# Fitting an antibody to a mixed helical surface

How does a binder cover greasy side chains without stranding the charges beside them? This site on a bacterial plasmid stabilization protein poses that problem: its mostly helical surface mixes hydrocarbon with acidic and basic groups, and burying a charge without a partner is costly.

Target sequence: MEQKRFEVIFSPSAQKDLEKLEVDKALQLATDIKIYLETSPFPFGKTRIKKLTNFDPPLYRLRSGVFRIYYRIHPKEVIVLAITHKKNSEKFLKKFR

Starting antibody Fv: VH: QVQLKQSGAELVRPGASVKLSCKASGYNFTKYYMNWLKKRPGQGLEWIARIFPEFGLIYYNENFKDKATLTAEKSSSNVYMQLSSLTSEDSAVYFCARLNVRTNPKSPNGIDVWGTGTTVTVSS VL: DIVMTQSQKFMSTSGGDRVSITCKTSQNLKNKVAWFQQKPGQSPKLLIYSASNRYTGVSDRFTGSGSGTEFIFTISYAQSEDLADYFCHQDRFFRATFGAGTKLELK

Backbone model:
């Protein structure tokens, strides 16, 4: 039985965020994002994923070490909007409120 | 067996375009980054670009952003590089090469598998 | 851009000797330097990654050392099959760069 897979798309802003990292960390992080979100973008009791309230459409956050990955879920797609260090997350979220 | 098979040699005129191919076999194509590199005699290798085929995530060397365009065809495990507005400075051997990023600390990291190279000759 | 400098364009061996090639870099690369061998008409082969780790199947005659801004590649007992170009490479930063290479030749 086929499991639903989402196409994971990095926005231009998210791609620019990856370019700021050392190349090995950027590649590892992009790979982790793909693995985690292509089949499991919903929280479903997972501690690494949070649905953030007060956003329309819904905004989700994945934790990966010190990084926070913000994305939205569409039919058949997950669009990664930003990748921030945890200390900069509040500044990013302010832009969406 | 892990292999990168590149398309054959190209003899082209100045001002033309050429599309080079790199077919991966023997591994899961979508889980690795693919690089393109340029080698001219007497010069070091130049990095052109890399692509993560799963997401179509592409990073270009700024010196090649107006010269090279990468695409991937996941169903056939191909990566393509189009070179445009060719000049004699584009005459070179072009390699595709896999970047291996492993989470297992005992596994090698690096550009570990290389294609056989495609020679492009630009002549009047 | 990160400049990787191999000061010797050519090196000579009479066979059986130790050959060392130095790669100096314009910025700190930690251990993110690799060494490649390329013979005429062939693709590059990865010999050393992360400054000092031999790639799978690479002879223990090849060693790498260094960190930061200076890296050394050594062939402990040069053989005729080692006649090739050798170049360093960095992948710490997104724009990958390479040394110009050192050609190992017979005296």
């Amino acid at each position: 039985m086929e499991q639903k897979r989402f196409e994971v798309i990095f926005s231009p802003s998210a791609q620019k965020d990856l370019e700021k990292l050392e190349v090995d960390k950027a590649l590892q992080l992009a790979t982790d994002i793909k693995i985690y979100l292509e089949t499991s973008p919903f929280p479903f009791g997972k501690t690494r994923i949070k649905k953030l309230t007060n956003f329309d459409p819904p905004l989700y956050r994945l934790r990966s070490g010190v990084f926070r990955i913000y994305y939205r879920i569409h039919p058949k797609e997950v669009i990664v909007l930003a990748i921030t260090h945890k200390k900069n997350s509040e500044k990013f979220l302010k832009k969406f409120r | 067996q892990v292999q990168l098979k590149q398309s054959g040699a190209e003899l082209v005129r100045p001002g033309a375009s050429v599309k080079l191919s790199c077919k991966a076999s023997g591994y899961n194509f979508t889980k690795y980054y693919m690089n393109w590199l340029k080698k001219r005699p007497g010069q070091g290798l130049e990095w052109i670009a890399r692509i993560f085929p799963e997401f179509g995530l592409i990073y270009y060397n700024e010196n090649f952003k107006d010269k090279a365009t990468l695409t991937a065809e996941k169903s056939s495990s191909n990566v393509y590089m189009q070179l445009s507005s060719l000049t004699s400075e584009d005459s070179a051997v072009y390699f595709c090469a896999r970047l291996n990023v492993r989470t297992n600390p005992k596994s090698p990291n690096g550009i570990d598998v290389w294609g056989t190279g495609t020679t492009v000759t630009v002549s009047s | 851009d990160i400049v990787m400098t191999q000061s010797q364009k050519f090196m000579s061996t009479s066979g059986g000797d130790r050959v060392s090639i130095t790669c100096k870099t314009s910025q700190n690369l930690k251990n993110k330097v690799a060494w490649f061998q390329q013979k005429p008409g062939q693709s590059p082969k990865l010999l050393i990654y992360s400054a000092s780790n031999r790639y799978t199947g690479v002879s223990d005659r090849f060693t790498g050392s260094g960190s930061g801004t200076e890296f050394i590649f050594t062939i402990s007992y040069a053989q005729s099959e080692d006649l090739a170009d050798y170049f360093c490479h960095q992948d710490r930063f997104f724009r990958a760069t390479f040394g110009a290479g050192t050609k190992l030749e017979l005296k």

Every structure and binding effect here is computed, not measured. Numbering runs sequentially along each chain. Binder residues are marked heavy-chain or light-chain; unmarked residues belong to the target. Each step edits the best design so far and is compared with it.

## CDR-L3 and the heavy-chain loops

Problem 1. Heavy-chain R50 and light-chain F93 graze target V23, while light-chain F94 rests against E19, V23 and A26. What follows from heavy-chain R50->Q with light-chain F93->Y and F94->Y?

Solution. The predicted effect is neutral, and the starting design stays. Light-chain Y93 reaches L21 and E22, and light-chain Y94 hydrogen-bonds to E19 but leaves V23 and A26. Heavy-chain Q50 makes no lasting contact, and heavy-chain Y59 loses Q15. Gains and losses plausibly cancel.

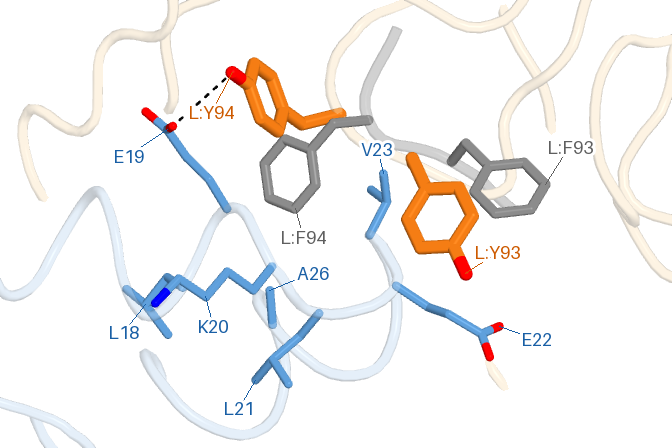
Light-chain F94->Y and F93->Y beside target E19, L21, E22 and V23, with old side chains gray, new ones orange and target residues blue. Dashes in these pictures mark polar contacts in a single prediction; the text follows the consensus of the predictions, so the two can differ.

Problem 2. Heavy-chain Y33 lies against target L27, heavy-chain E54 brushes K34, and heavy-chain I58 makes a backbone hydrogen bond to Q15. How do Y33->E, E54->K and I58->G fare?

Solution. The variant underperforms in silico and is dropped. The binder shifts, trading several contacts and losing the salt bridge from light-chain K32 to D24. Heavy-chain K54 and G58 disengage. Heavy-chain E33 still meets L27, but a carboxylate probably suits that leucine poorly.

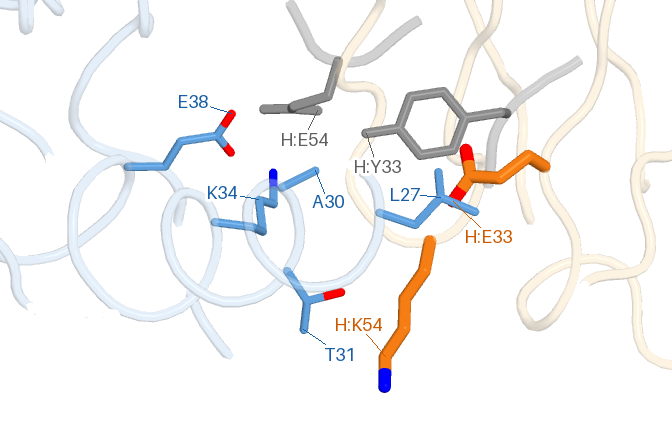
Heavy-chain Y33->E and E54->K near target L27 and K34.

## The rim from E19 to D24 and its neighbors

Problem 3. Heavy-chain F55 leans on target K34, heavy-chain Y59 covers Q15 and E19, and light-chain K32 pairs with D24. What happens with heavy-chain F55->Y and Y59->R plus light-chain K32->Q?

Solution. This is a much poorer predicted binder, and it is discarded. No reliable binding arrangement emerges, so the new contacts are unknown. Removing the charge facing D24 may contribute.

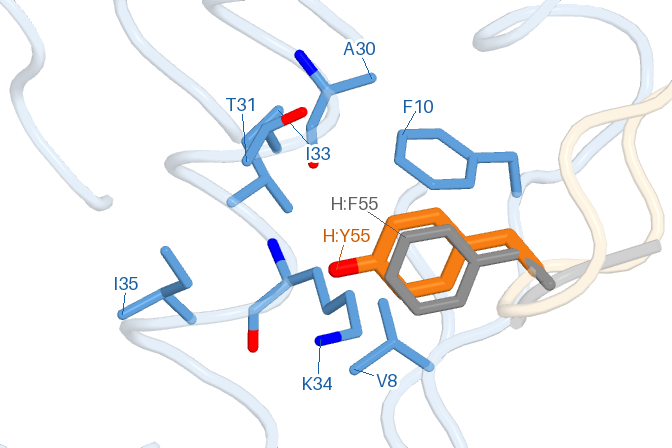
Heavy-chain F55->Y, overlaid on the earlier design's pose, near target F10, A30 and K34.

Problem 4. Light-chain R92 lies along target E22, forms a salt bridge with it, and shares a backbone hydrogen bond with V23. What if light-chain R92->E accompanies heavy-chain F55->N, at the K34 contact?

Solution. The predicted effect is strongly negative, so neither edit stays. Again the complex cannot be placed with confidence. Glutamate would be expected to repel E22, and asparagine offers less nonpolar surface than phenylalanine.

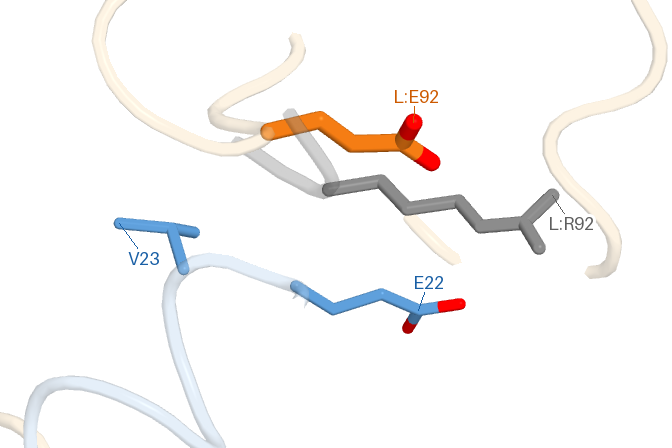
Light-chain R92->E, overlaid on the earlier design's pose, beside target E22 and V23.

Problem 5. Heavy-chain L57 touches target F10 and Q15, heavy-chain Y59 covers Q15 and E19, and light-chain F93 grazes V23. How do heavy-chain L57->Y and Y59->R with light-chain F93->Y compare?

Solution. They underperform badly in silico and are set aside. Heavy-chain R59 keeps both contacts and adds a salt bridge to E19, and light-chain Y93 reaches L21 and E22. Heavy-chain Y57, however, loses its hold. The new ion pair may not repay the lost leucine packing.

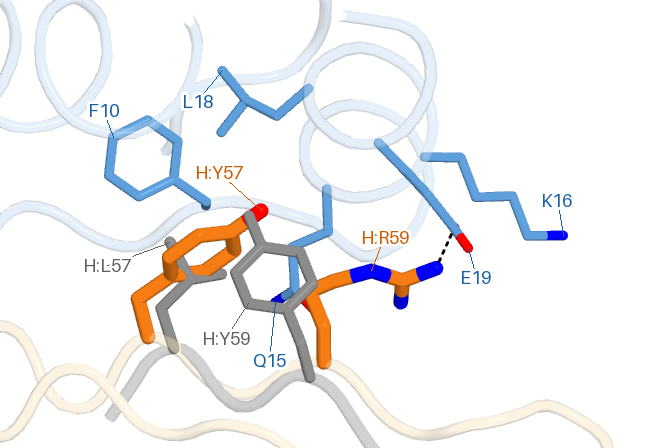
Heavy-chain Y59->R and L57->Y near target F10, Q15 and E19.

Problem 6. Heavy-chain Y59 and light-chain F94 both meet target E19, and light-chain R92 holds E22 and V23. What comes of heavy-chain Y59->R with light-chain R92->L and F94->Y?

Solution. Predicted binding falls sharply, and the starting design remains. Light-chain L92 and Y94 lose the target, while heavy-chain R59 only skims E19. Light-chain F93 picks up E22, but cannot replace the charge pairing, whose loss likely matters.

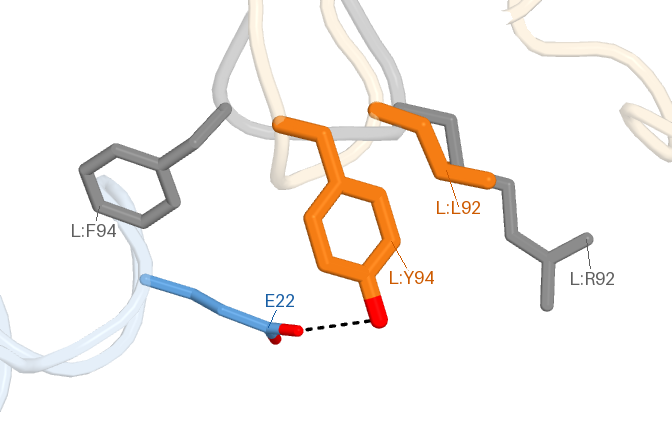
Light-chain F94->Y and R92->L near target E22, with the old binder overlaid on the new pose.

## The helix from L27 to K34

Problem 7. Heavy-chain Y33 rests on target L27, heavy-chain R102 brushes Q28, and light-chain N31 has no regular partner. What do heavy-chain Y33->F and R102->F with light-chain N31->K do?

Solution. This variant strongly outperforms in silico and becomes the best design so far. Heavy-chain F33 keeps L27, while heavy-chain F102 and light-chain K31 make no persistent contact. Elsewhere, heavy-chain Y59 gains a hydrogen bond to the Q15 backbone, and light-chain K32 adds a salt bridge to E22. The edits may help seat their neighbors, but their own contacts do not explain the gain.

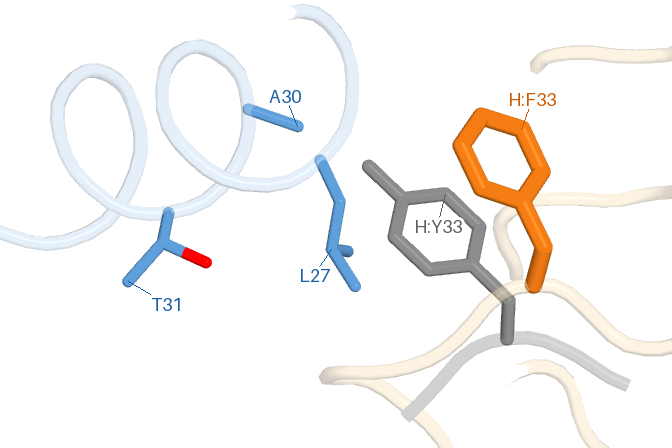
Heavy-chain Y33->F beside target L27, A30 and T31.

Problem 8. Heavy-chain F33 touches target L27. Heavy-chain E54 now pairs with K34 while lying close to the like-charged E38, and heavy-chain F55 spans V8, F10, A30, I33, K34 and E38. What is the effect of F33->Y, E54->D and F55->L?

Solution. The predicted effect is negligible, and the edits are not kept. Heavy-chain Y33 holds L27, heavy-chain D54 only grazes K34, and heavy-chain L55 covers just A30 and K34. Heavy-chain Y59 loses its hydrogen bond to Q15. The phenylalanine's broad reach seems dispensable, and the hydroxyl at heavy-chain 33 appears tolerable.

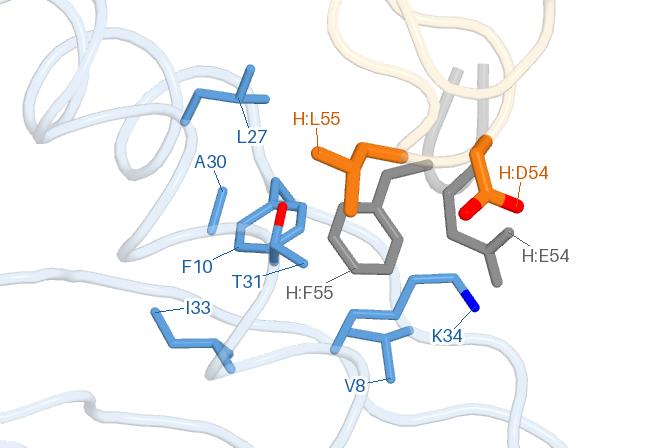
Heavy-chain F55->L and E54->D near target F10, A30 and K34.

Problem 9. Heavy-chain Y32 skims target L27, while heavy-chain E54 and F55 flank K34. How does the combination Y32->R, E54->D and F55->G perform?

Solution. It is a poorer predicted binder and is dropped. Heavy-chain R32 disengages, heavy-chain D54 touches K34 without a salt bridge, and heavy-chain G55 merely brushes E38. The binder shifts, gaining some contacts but loosening at Q15 and D24. Since step 8 tolerates the same aspartate, the missing side chain at heavy-chain 55 is a reasonable suspect, though the arginine could contribute.

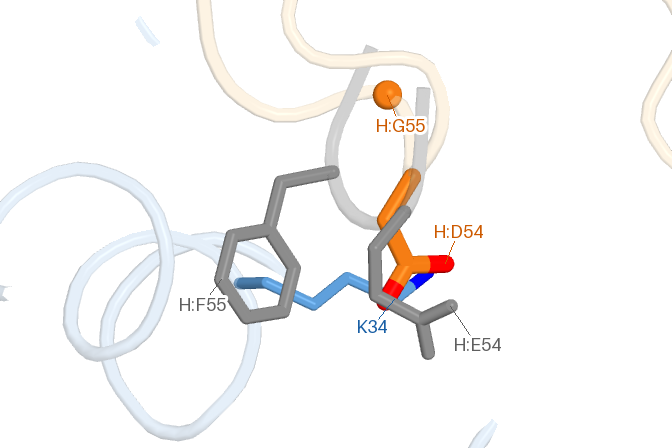
Heavy-chain F55->G and E54->D near target K34, with the old binder overlaid on the new pose.

Problem 10. Heavy-chain E54 pairs with target K34 near E38, and heavy-chain L57 contacts F10 and Q15. What results from E54->K and L57->G?

Solution. A large negative effect is predicted, and both edits are discarded. Heavy-chain K54 hardly meets K34, heavy-chain G57 loses contact, and heavy-chain Y59 gives up its hydrogen bond to Q15. Lysine facing lysine and an uncovered F10 probably both cost something.

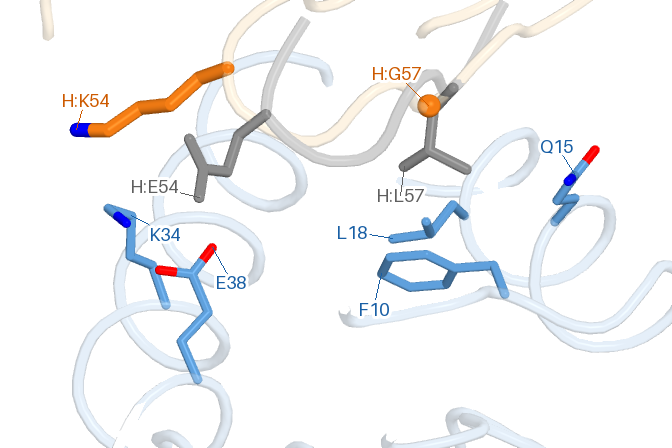
Heavy-chain L57->G and E54->K near target F10, Q15, K34 and E38.

## Around E19, V23 and D24

Problem 11. Heavy-chain Y59 grips target Q15 and E19, heavy-chain L99 touches V23, and light-chain F94 covers E19, V23 and A26. What about heavy-chain Y59->Q and L99->W with light-chain F94->K?

Solution. The variant underperforms severely in silico and is not retained. Its placement is too uncertain to read contacts. Tryptophan may crowd V23, and lysine may suit the nonpolar V23 and A26 poorly.

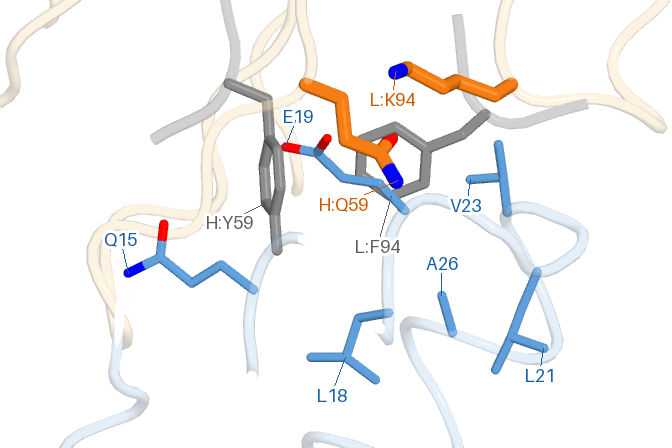
Heavy-chain Y59->Q and light-chain F94->K near target Q15, E19, V23 and A26.

Problem 12. Light-chain K32 bridges to both target E22 and D24, while light-chain R95 grazes E19. How do K32->R and R95->Y fare?

Solution. The predicted effect is negative, so the best design so far stands. Light-chain R32 pairs only with D24. Light-chain Y95 meets E19 and hydrogen-bonds to it, but heavy-chain Y59 no longer lies against Q15. Lysine may fit between the two acids better, and the tyrosine also removes a positive charge near E19.

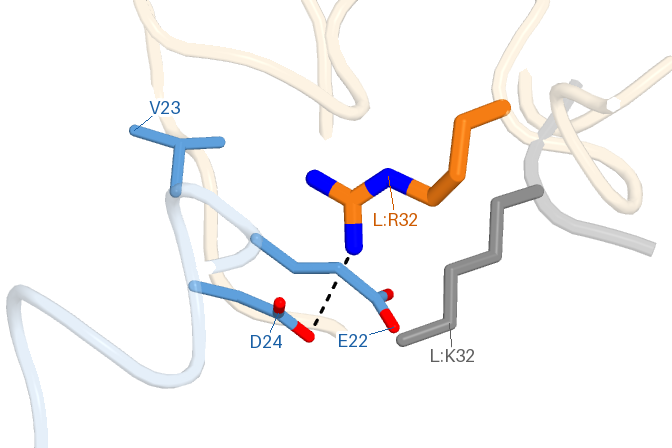
Light-chain K32->R beside target E22, V23 and D24.

## Nonpolar contacts across both chains

Problem 13. Heavy-chain F52 covers target L27 and A30, heavy-chain E54 pairs with K34, and heavy-chain F55 spreads over the patch around F10 and A30. What follows from F52->S, E54->P and F55->Y?

Solution. The result is a far poorer predicted binder, and it is dropped. Heavy-chain S52 and P54 lose the target, and heavy-chain Y55 moves to T31, K34 and I35, with a backbone hydrogen bond to K34. In the shifted pose, heavy-chain F102 finds Q28 and T31, but heavy-chain Y59 loses its hydrogen bond to Q15. Losing a ring and a salt bridge likely outweighs the gains.

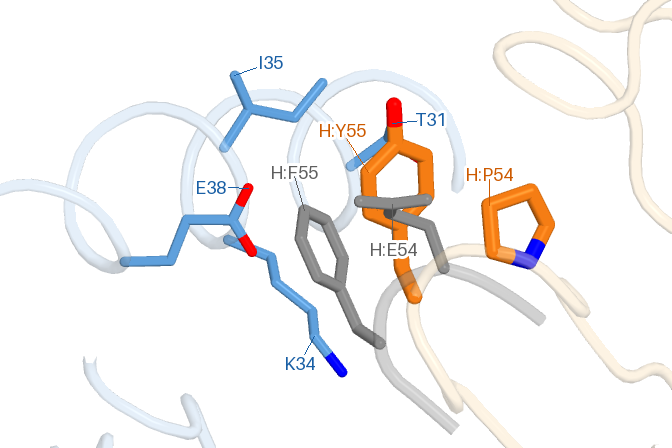
Heavy-chain F55->Y and E54->P near target T31, K34 and I35, with the old binder overlaid on the new pose.

Problem 14. Heavy-chain F55 spans target V8, F10, A30, I33, K34 and E38, and light-chain F94 covers E19, V23 and A26. What do heavy-chain F55->L and light-chain F94->L do together?

Solution. They outperform in silico, giving a new best design so far. Heavy-chain L55 keeps A30 and K34, and light-chain L94 contacts L18, E19 and A26. Light-chain F93 now reaches L21 and E22, and light-chain R95 settles against E19. A smaller side chain may let CDR-L3 sit closer, although neither edit is tested alone.

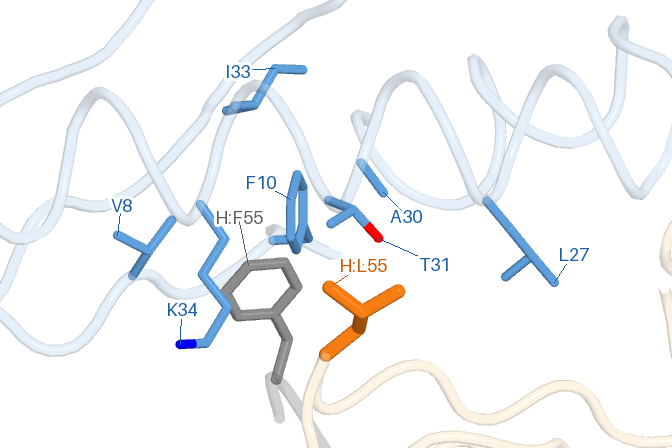
Heavy-chain F55->L near target F10, A30 and K34.

Problem 15. Heavy-chain Y59 holds target Q15 and E19, heavy-chain V101 touches V23 and D24, and light-chain R95 forms a salt bridge with E19. How do heavy-chain Y59->W and V101->L with light-chain R95->N compare?

Solution. This is a poorer predicted binder, and no edit carries forward. Heavy-chain W59 trades Q15 for L18, heavy-chain L101 adds L27, and light-chain N95 lets go of E19. Heavy-chain G56 gains a backbone hydrogen bond to Q15, but heavy-chain L57 and light-chain L94 lose L18. The indole may displace those leucines, compounding the lost salt bridge.

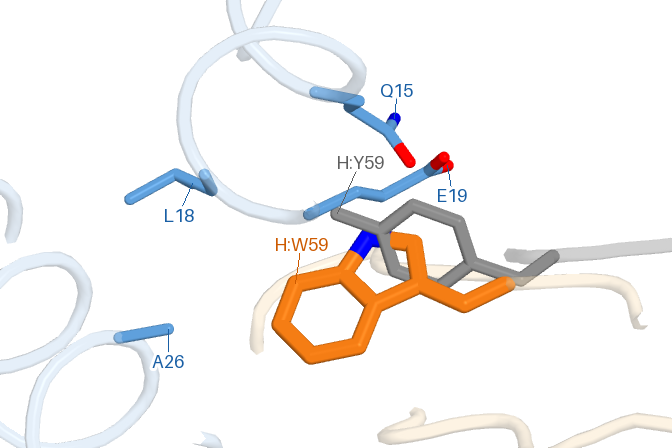
Heavy-chain Y59->W near target Q15, L18 and E19.

Problem 16. Heavy-chain F33 rests on target L27, and heavy-chain V101 on V23 and D24. What happens with F33->N and V101->A?

Solution. The pair underperforms in silico and is discarded. Heavy-chain N33 only skims L27, and heavy-chain A101 disengages. Heavy-chain E54 gains a salt bridge to K34, while light-chain K32 loses its bridge to E22. The smaller side chains probably leave V23 and L27 poorly covered.

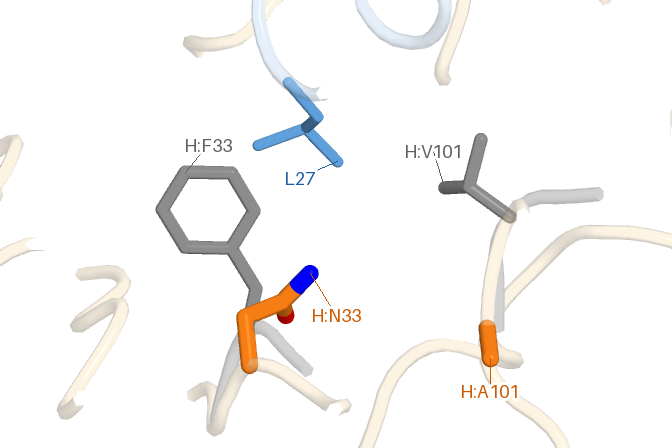
Heavy-chain V101->A and F33->N near target L27, with the old binder overlaid on the new pose.

## What this target wants

The best design overall comes from step 14 and carries heavy-chain Y33->F, F55->L and R102->F with light-chain N31->K and F94->L. It is a far better predicted binder than the start, with a confidently modelled interface.

Final sequence: VH: QVQLKQSGAELVRPGASVKLSCKASGYNFTKYFMNWLKKRPGQGLEWIARIFPELGLIYYNENFKDKATLTAEKSSSNVYMQLSSLTSEDSAVYFCARLNVFTNPKSPNGIDVWGTGTTVTVSS VL: DIVMTQSQKFMSTSGGDRVSITCKTSQNLKKKVAWFQQKPGQSPKLLIYSASNRYTGVSDRFTGSGSGTEFIFTISYAQSEDLADYFCHQDRFLRATFGAGTKLELK

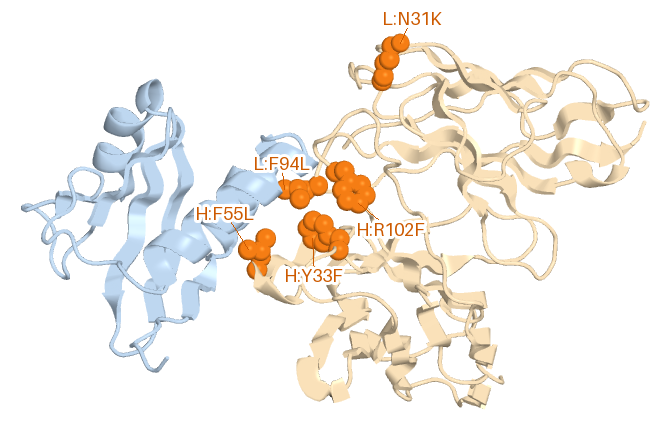
The final complex, with the target pale blue, the binder pale orange and side chains that differ from the start as orange spheres.

Because the edits come in groups, preferences at single positions are inferences. The predictions favor positive charges along the target's acidic rim: light-chain K30 and R92 at E22, light-chain K32 between E22 and D24, and light-chain R95 at E19.

They also favor well-fitted nonpolar side chains: heavy-chain F33 and F52 on L27, heavy-chain V101 on V23, and light-chain F93 on L21. Leucine suits heavy-chain 55 at A30 and K34, heavy-chain 57 at F10 and L18, and light-chain 94 at L18 and A26. Heavy-chain Y59 and the backbone of heavy-chain I58 anchor Q15, while heavy-chain E54 sits beside K34.

The predictions argue against removing the rim's positive partners, placing lysine opposite K34, replacing heavy-chain Y59, or swapping the heavy chain's nonpolar contacts for glycine, alanine or small polar residues.